The target is a bacterial polyketide cyclase.

Target sequence: MTITTEKSKEIVLAFYERYNARDVEGAVSYLGETYMQHNPWVTDGPEGFRRFVTFLRDNFPDGRNEVKRVIAEHDIVCLHVHSRRVPGETGRAIMDVFRVDERGKIVEHWDVIQAIPDNIYPPVNDNGYF

Starting minibinder: GETLEEAQARVASLIKELGAEDDDVQKIIFKHSFKVEDTSDIAELAKIFSEMADDLAELKAEKEAQ

Here is the predicted structure of the unmutated complex.
Amino acid sequence: MTITTEKSKEIVLAFYERYNARDVEGAVSYLGETYMQHNPWVTDGPEGFRRFVTFLRDNFPDGRNEVKRVIAEHDIVCLHVHSRRVPGETGRAIMDVFRVDERGKIVEHWDVIQAIPDNIYPPVNDNGYF
Amino acid sequence: GETLEEAQARVASLIKELGAEDDDVQKIIFKHSFKVEDTSDIAELAKIFSEMADDLAELKAEKEAQ
Repeated sequence: MTITTEKSKEIVLAFYERYNARDVEGAVSYLGETYMQHNPWVTDGPEGFRRFVTFLRDNFPDGRNEVKRVIAEHDIVCLHVHSRRVPGETGRAIMDVFRVDERGKIVEHWDVIQAIPDNIYPPVNDNGYF
Repeated sequence: GETLEEAQARVASLIKELGAEDDDVQKIIFKHSFKVEDTSDIAELAKIFSEMADDLAELKAEKEAQ
């Protein structure tokens, strides 16, 4: 048995909406006990994530993670995200990747983070990062 | 001044002593990790890790004084 692509996508997007709103316990409720974390700054499990989102809520309440694209295959969901911690900053391009188990719990997370340089002037194309 | 490698080693040692899951340790890590994401300049990275290590050392001193 495997979770369907559509169900995985639905779960991760619902989770991300809670996370994006800084609804700490709402977001935590989507996580499995193991929630294996591959971001080197965050510890494993729901407690590591709770601390991280609490920090974001307390320090960057007006931050916004805008989902640009969603790619999903079975139990893996990848979000292409424009992340800004404060309004008006150039921010970061993020690939947030999640694995959902057969119970519908998010049990693993990876990310790749690229700062969007504000010192490239002029760019060699007009397309931006998204 | 302190090299990036020296600063990173000092951070690692202090986190091991204090515990990575300690709430105050995590706040210090998060405070500085966002700055790391914003630069690729080696000198700036060395400064960021040195400041993180200094904050962790201060936390250690505060806990020992209690």

Nothing here is measured: all structures and effects on binding are computed predictions.

## Variant 1

The binder's Phe30 and Phe34 both touch target Phe52 and Phe55, with Phe34 also reaching target Leu56, Phe60 and Arg85. How would affinity compare after F30Y+F34K?

Predicted affinity is far lower, so the starting design stays. No reliable pose emerges, but a charged lysine probably suits this hydrophobic patch poorly.

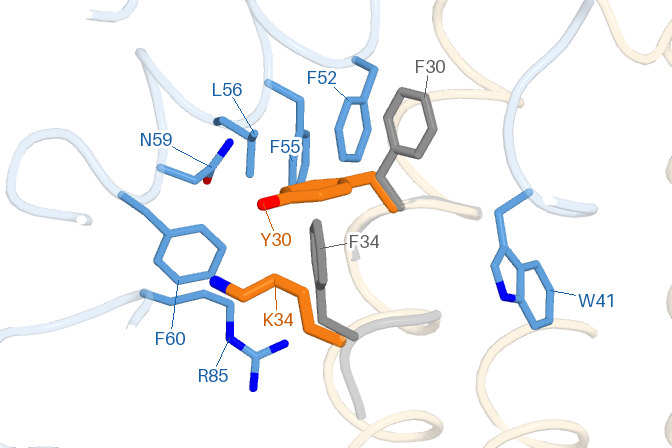
F30Y+F34K is overlaid on the earlier pose near target Phe52, Phe55 and Phe60, with old side chains gray, new ones orange and target residues blue. The close-ups each come from a single predicted structure, whose polar contacts are dashed; the description keeps to bonds found in a majority of the models.

## Variant 2

Binder Glu21 touches target Thr43 and Arg51, Ser33 and Met52 touch target Trp41, and Ile42 has no steady contact. Does E21D+S33W+I42P+M52Y make the association less stable?

No, it is predicted to be more stable, and this becomes the best design so far. Trp33 spreads across target Asn39, Trp41, Val42 and Phe52. Asp21 keeps only the backbone hydrogen bond to Arg51, Tyr52 stays against Trp41 as binder Phe49 loosens, and Pro42 remains uninvolved. The broad tryptophan ring may explain the gain, though its effect is not isolated.

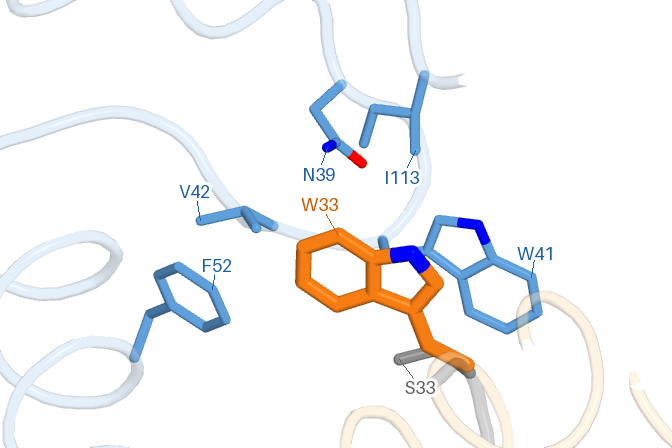
S33W is shown with target Asn39, Trp41, Val42 and Phe52.

## Variant 3

Binder Phe30 and Phe34 cover the hydrophobic patch, Lys31 grazes target Phe55, and Glu37 touches target Ile113. Should F30L+K31R+F34Y+E37Q be a priority to make?

No, predicted binding falls. Leu30 loses the phenylalanine's contact with target Arg51, and Arg31 adds nothing. Tyr34 and Gln37 gain hydrogen bonds to target Arg85 and Arg92, respectively, which may not repay reduced packing and a lost negative charge.

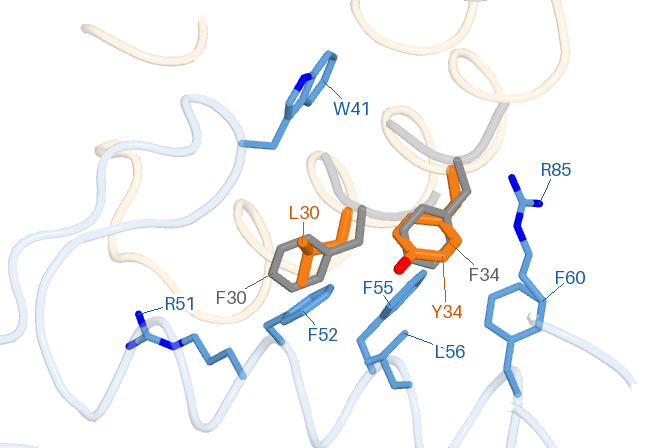
F30L+F34Y is shown with target Arg51, Phe52, Phe55 and Arg85.

## Variant 4

Binder Lys27 skims target Phe55, while Glu37 rests on target Ile113. How does K27N+E37M look for binding?

Poor: modelled binding deteriorates. Asn27 stays peripheral, and Met37 touches target Arg92 as well as Ile113. The contacts do not explain the loss, though removing an acid near arginine may matter.

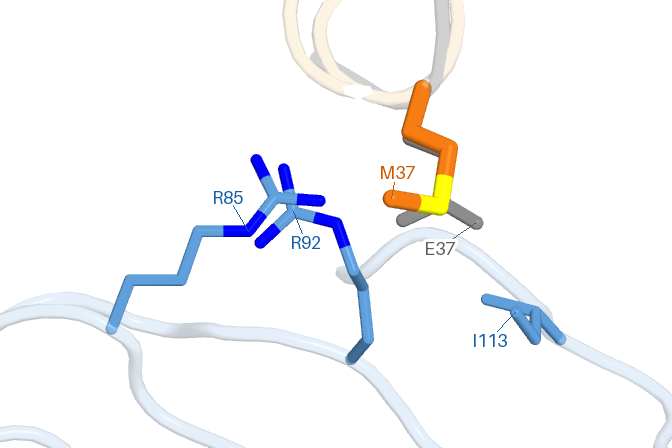
E37M is shown with target Arg85, Arg92 and Ile113.

## Variant 5

Binder Asp21 bonds to target Arg51, Glu37 touches target Ile113, and Val36 rests on target Trp41, which His32 grazes. What does D21P+H32Y+V36T+E37R do to complex formation?

It is predicted to be strongly disfavoured. Pro21 keeps the backbone bond and Tyr32 stays peripheral, but Thr36 largely loses Trp41. Arg37 brings positive charge beside target Arg92, and repulsion probably outweighs their new backbone hydrogen bond.

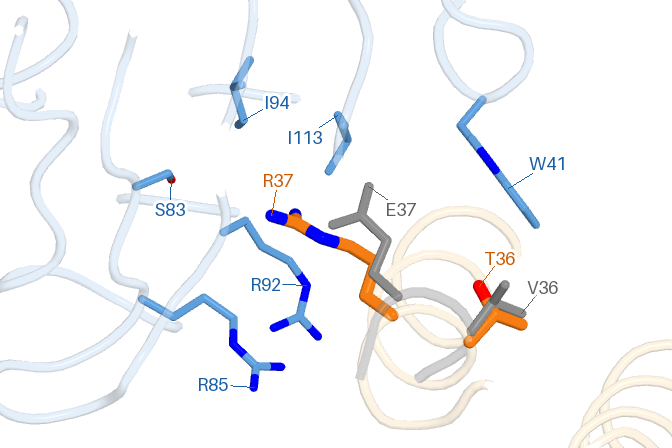
V36T+E37R is shown with target Trp41, Arg85 and Arg92.

## Variant 6

Binder Trp33 covers target Trp41 and its neighbours, while Phe49 hardly reaches that ring. Is W33R+F49D going to bind worse?

Yes, far worse in the prediction. Arg33 keeps target Trp41 and Phe52 but loses target Asn39 and Val42, and Asp49 has no lasting contact. Charges seem poor substitutes for these rings.

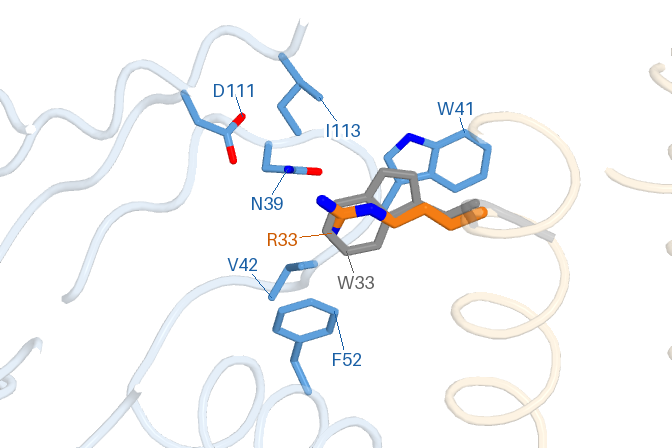
W33R is shown with target Asn39, Trp41, Val42 and Phe52.

## Variant 7

Binder Ala20 grazes target Thr43, while Ile29, Phe30 and Glu37 touch the target's Trp41, hydrophobic patch and Ile113, respectively. How would A20L+I29L+F30M+E37T compare with the best design so far?

Its computed affinity is far lower. Leu20 and Leu29 rest on Thr43 and Trp41, and Thr37 bonds to target Arg92, but Met30 loses target Arg51 and binder Trp33 loses target Val42. Giving up the ring at 30 and the acid at 37 may outweigh the additions.

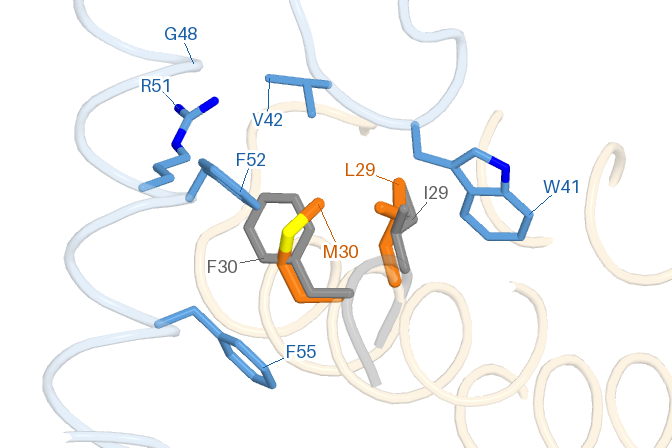
I29L+F30M is shown with target Trp41, Arg51, Phe52 and Phe55.

## Variant 8

Binder Lys31 only brushes target Phe55, and Ala61 has no steady contact. Does K31I+A61E destabilize the association?

No, predicted stability rises, making this the best design so far. Ile31 settles against Phe55, while Glu61 stays out of the interface. The branched hydrocarbon probably extends the hydrophobic contact, although neither replacement is tested alone.

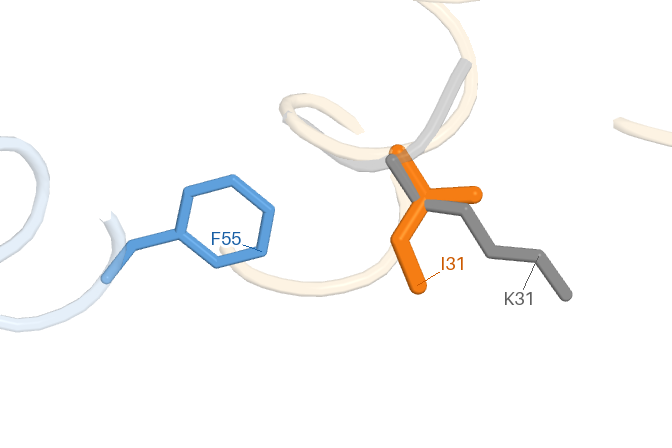
K31I is shown with target Phe55.

## Variant 9

Binder Lys27 skims target Phe55, Phe30 sits in the hydrophobic patch, Tyr52 touches target Trp41, and Glu37 now forms salt bridges with target Arg85 and Arg92. Does K27F+F30K+E37W+Y52T deserve priority?

No, predicted binding falls sharply. Without a dependable pose, the new contacts are unknown. Burying a lysine and removing the bridging acid are both plausible costs.

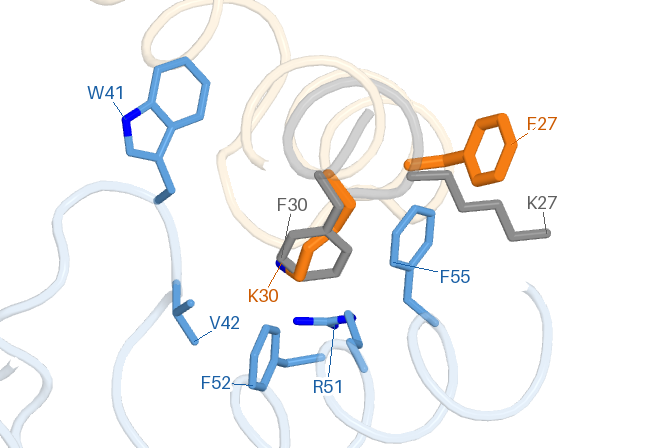
K27F+F30K is shown with target Arg51, Phe52 and Phe55.

## Variant 10

Binder Val11 has no steady contact, Asp21 bonds to target Thr43 and Arg51, and Trp33 and Phe34 span the target's aromatic surface. How does V11A+D21E+W33S+F34L look?

Very poor: computed binding deteriorates greatly. Ala11 stays uninvolved and Glu21 keeps a salt bridge to Arg51, but Ser33 touches only target Trp41, and Leu34 loses target Phe52 and Leu56. The smaller side chains probably leave this surface underfilled.

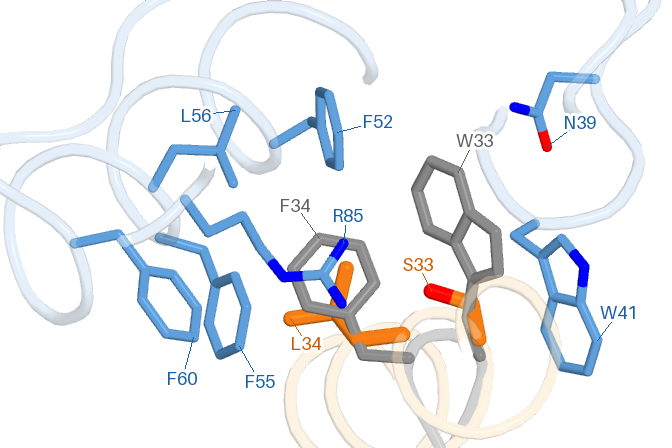
W33S+F34L is shown with target Trp41, Phe52, Leu56 and Phe60.

## Variant 11

Binder Asp23 pairs with target Arg51, Ile31 and Phe34 touch the hydrophobic patch, and Phe49 grazes target Trp41. How does D23E+I31L+F34E+F49R affect complex formation?

It is predicted to be heavily disfavoured. Leu31 keeps target Phe55, but Glu34 scarcely meets the patch, Glu23 loses the salt bridge and Arg49 finds no partner. Binder Glu37 and Asp38 also lose their bridges to target Arg85. Lost packing and lost charge pairing probably compound each other.

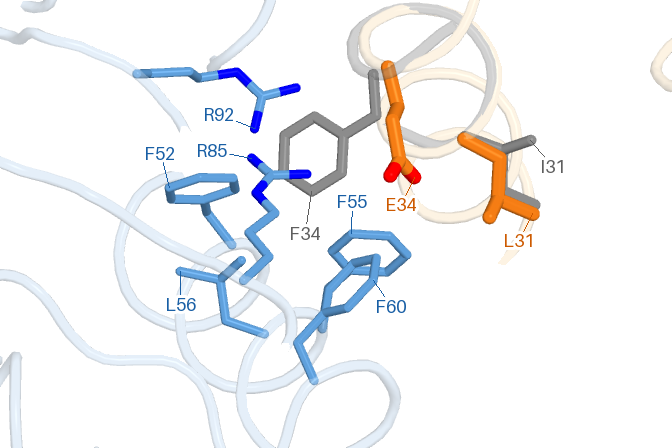
I31L+F34E is shown with target Phe55, Phe60 and Arg85.

## Variant 12

Binder Asp21 and Gln26 contact target Arg51, Glu37 pairs with target Arg85 and Arg92, and Phe49 skims target Trp41. Will D21N+Q26E+E37Q+F49Y bind worse?

Yes, it is expected to. Glu26 gains a salt bridge to Arg51, but binder positions 21 and 23 lose theirs. Gln37 makes only a hydrogen bond to Arg85, and Tyr49 stays peripheral. Neutral amides appear to be weaker partners for these arginines than acids.

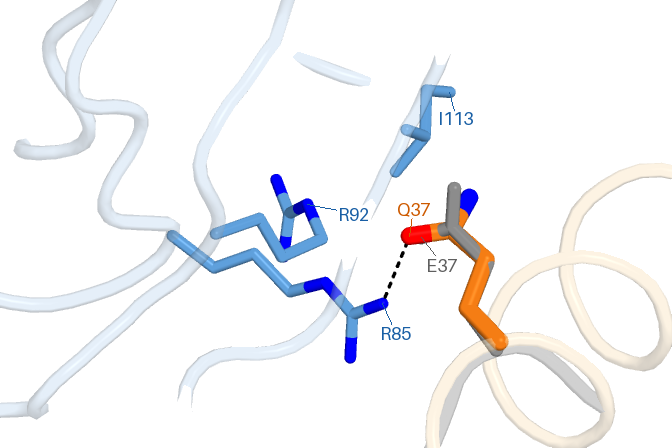
E37Q is shown with target Arg85, Arg92 and Ile113.

## Variant 13

Binder Phe34 fills the hydrophobic patch, and Asp38 pairs with target Arg85 and Arg92. Where would affinity stand after F34V+D38L?

Far lower, by prediction. Val34 reaches only target Phe55 and Phe60, while Leu38 merely brushes target Glu89. Both the shorter reach and the missing salt bridges could contribute.

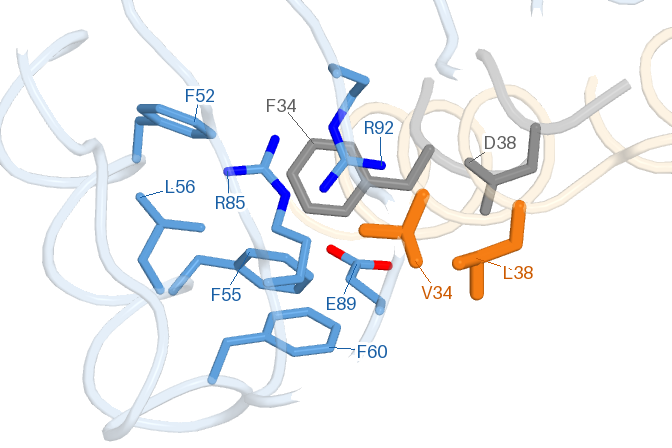
F34V+D38L is shown with target Phe55, Phe60, Arg85 and Arg92.

## Variant 14

Binder Ile29 and Trp33 both touch target Trp41, with Trp33 extending to target Asn39, Val42 and Phe52. Does I29V+W33E make the association less stable?

Yes, modelled stability drops steeply. Val29 and Glu33 keep Trp41, but the tryptophan's other contacts vanish, suggesting that position 33 bears most of the cost.

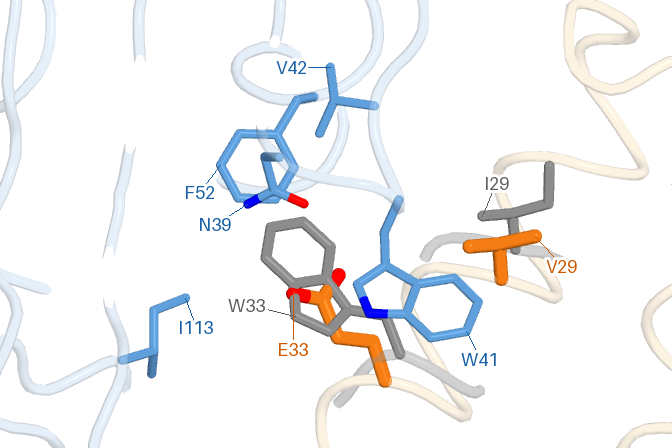
I29V+W33E is shown with target Asn39, Trp41, Val42 and Phe52.

## Variant 15

Binder Gln26 lies against target Arg51, and Phe34 against the hydrophobic patch. Is Q26S+F34E worth prioritizing?

No, predicted binding falls. Ser26 hydrogen-bonds to Arg51, but binder Asp23 loses its salt bridge there. Glu34 gives up the patch and pairs with target Arg85, which loses binder Glu37 and Asp38 as partners. The new bridge seems merely to displace existing ones.

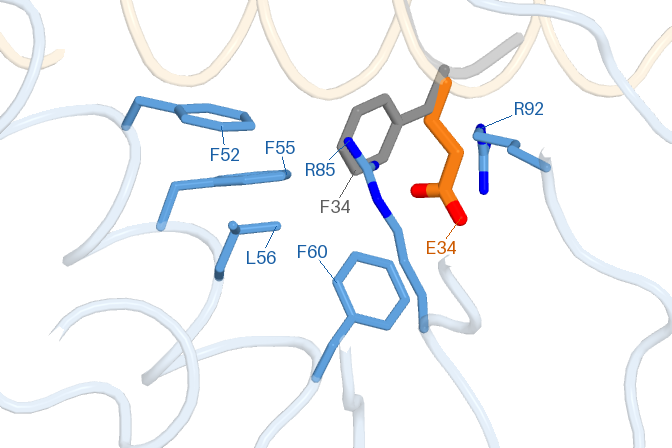
F34E is shown with target Phe52, Phe55, Phe60 and Arg85.

## Variant 16

Binder Ile29 rests on target Trp41, which His32 only grazes. How does I29V+H32Y look for binding?

Promising: predicted binding improves, and this becomes the best design so far. Val29 and Tyr32 touch Trp41 much as their predecessors do, so the contacts do not explain the gain. Both appear in earlier losing variants, where accompanying replacements probably cause the losses.

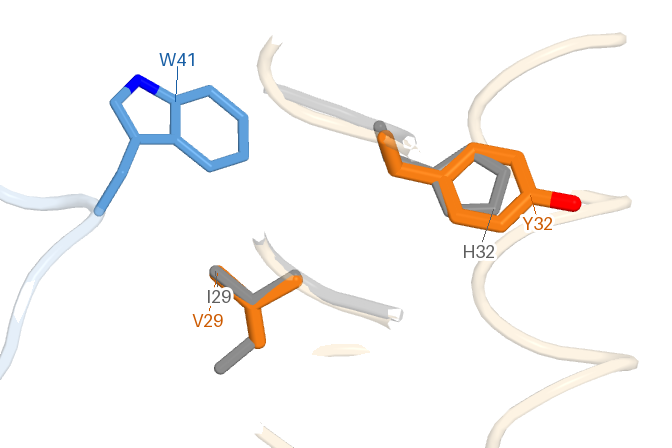
I29V+H32Y is shown with target Trp41.

## Variant 17

Binder Phe30 touches target Arg51, Phe52 and Phe55, and binder Tyr52 touches target Trp41. What does F30Y+Y52I do to complex formation?

It is predicted to be strongly disfavoured. Tyr30 keeps the same partners, while Ile52 loses Trp41. That loss, or the cost of burying a hydroxyl at 30, could be responsible.

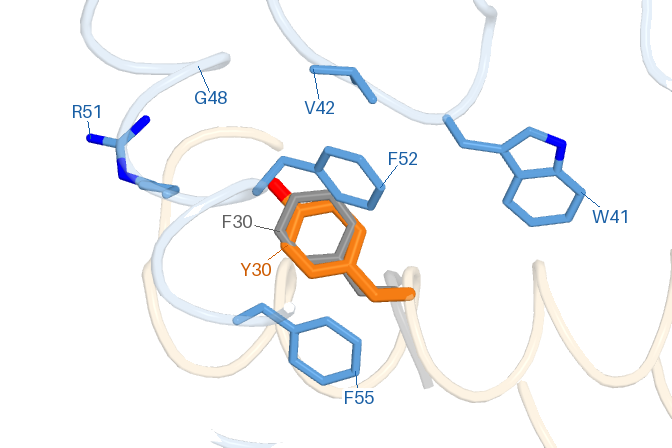
F30Y is shown with target Arg51, Phe52 and Phe55.

## The resulting design

The overall best carries E21D+I29V+K31I+H32Y+S33W+I42P+M52Y+A61E, from variants 2, 8 and 16. It has a confidently modelled interface and is predicted to bind far better than the start.

Final sequence: GETLEEAQARVASLIKELGADDDDVQKIVFIYWFKVEDTSDPAELAKIFSEYADDLAELKEEKEAQ

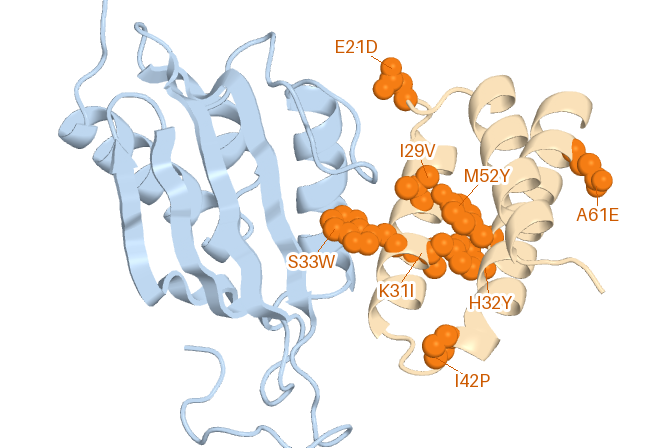
The final complex shows the target in pale blue and the binder in pale orange, with side chains that differ from the start as orange spheres.

The predictions favor a hydrophobic face on the binder's second helix. Phe30, Ile31 and Phe34 cover the patch around target Phe55, while the large ring of Trp33 reaches from target Phe52 to the loop holding Trp41. Binder Val29, Val36 and, from the third helix, Tyr52 surround that target tryptophan.

They also favor acids at either end of this face: binder Asp21 and Asp23 near target Arg51, and binder Glu37 and Asp38 opposite target Arg85 and Arg92. Although no replacement is tested alone, the pattern argues against charged or smaller side chains at binder positions 30, 33 and 34, tyrosine at 30 or 34, and removing or reversing the negative charges that face the target's arginines.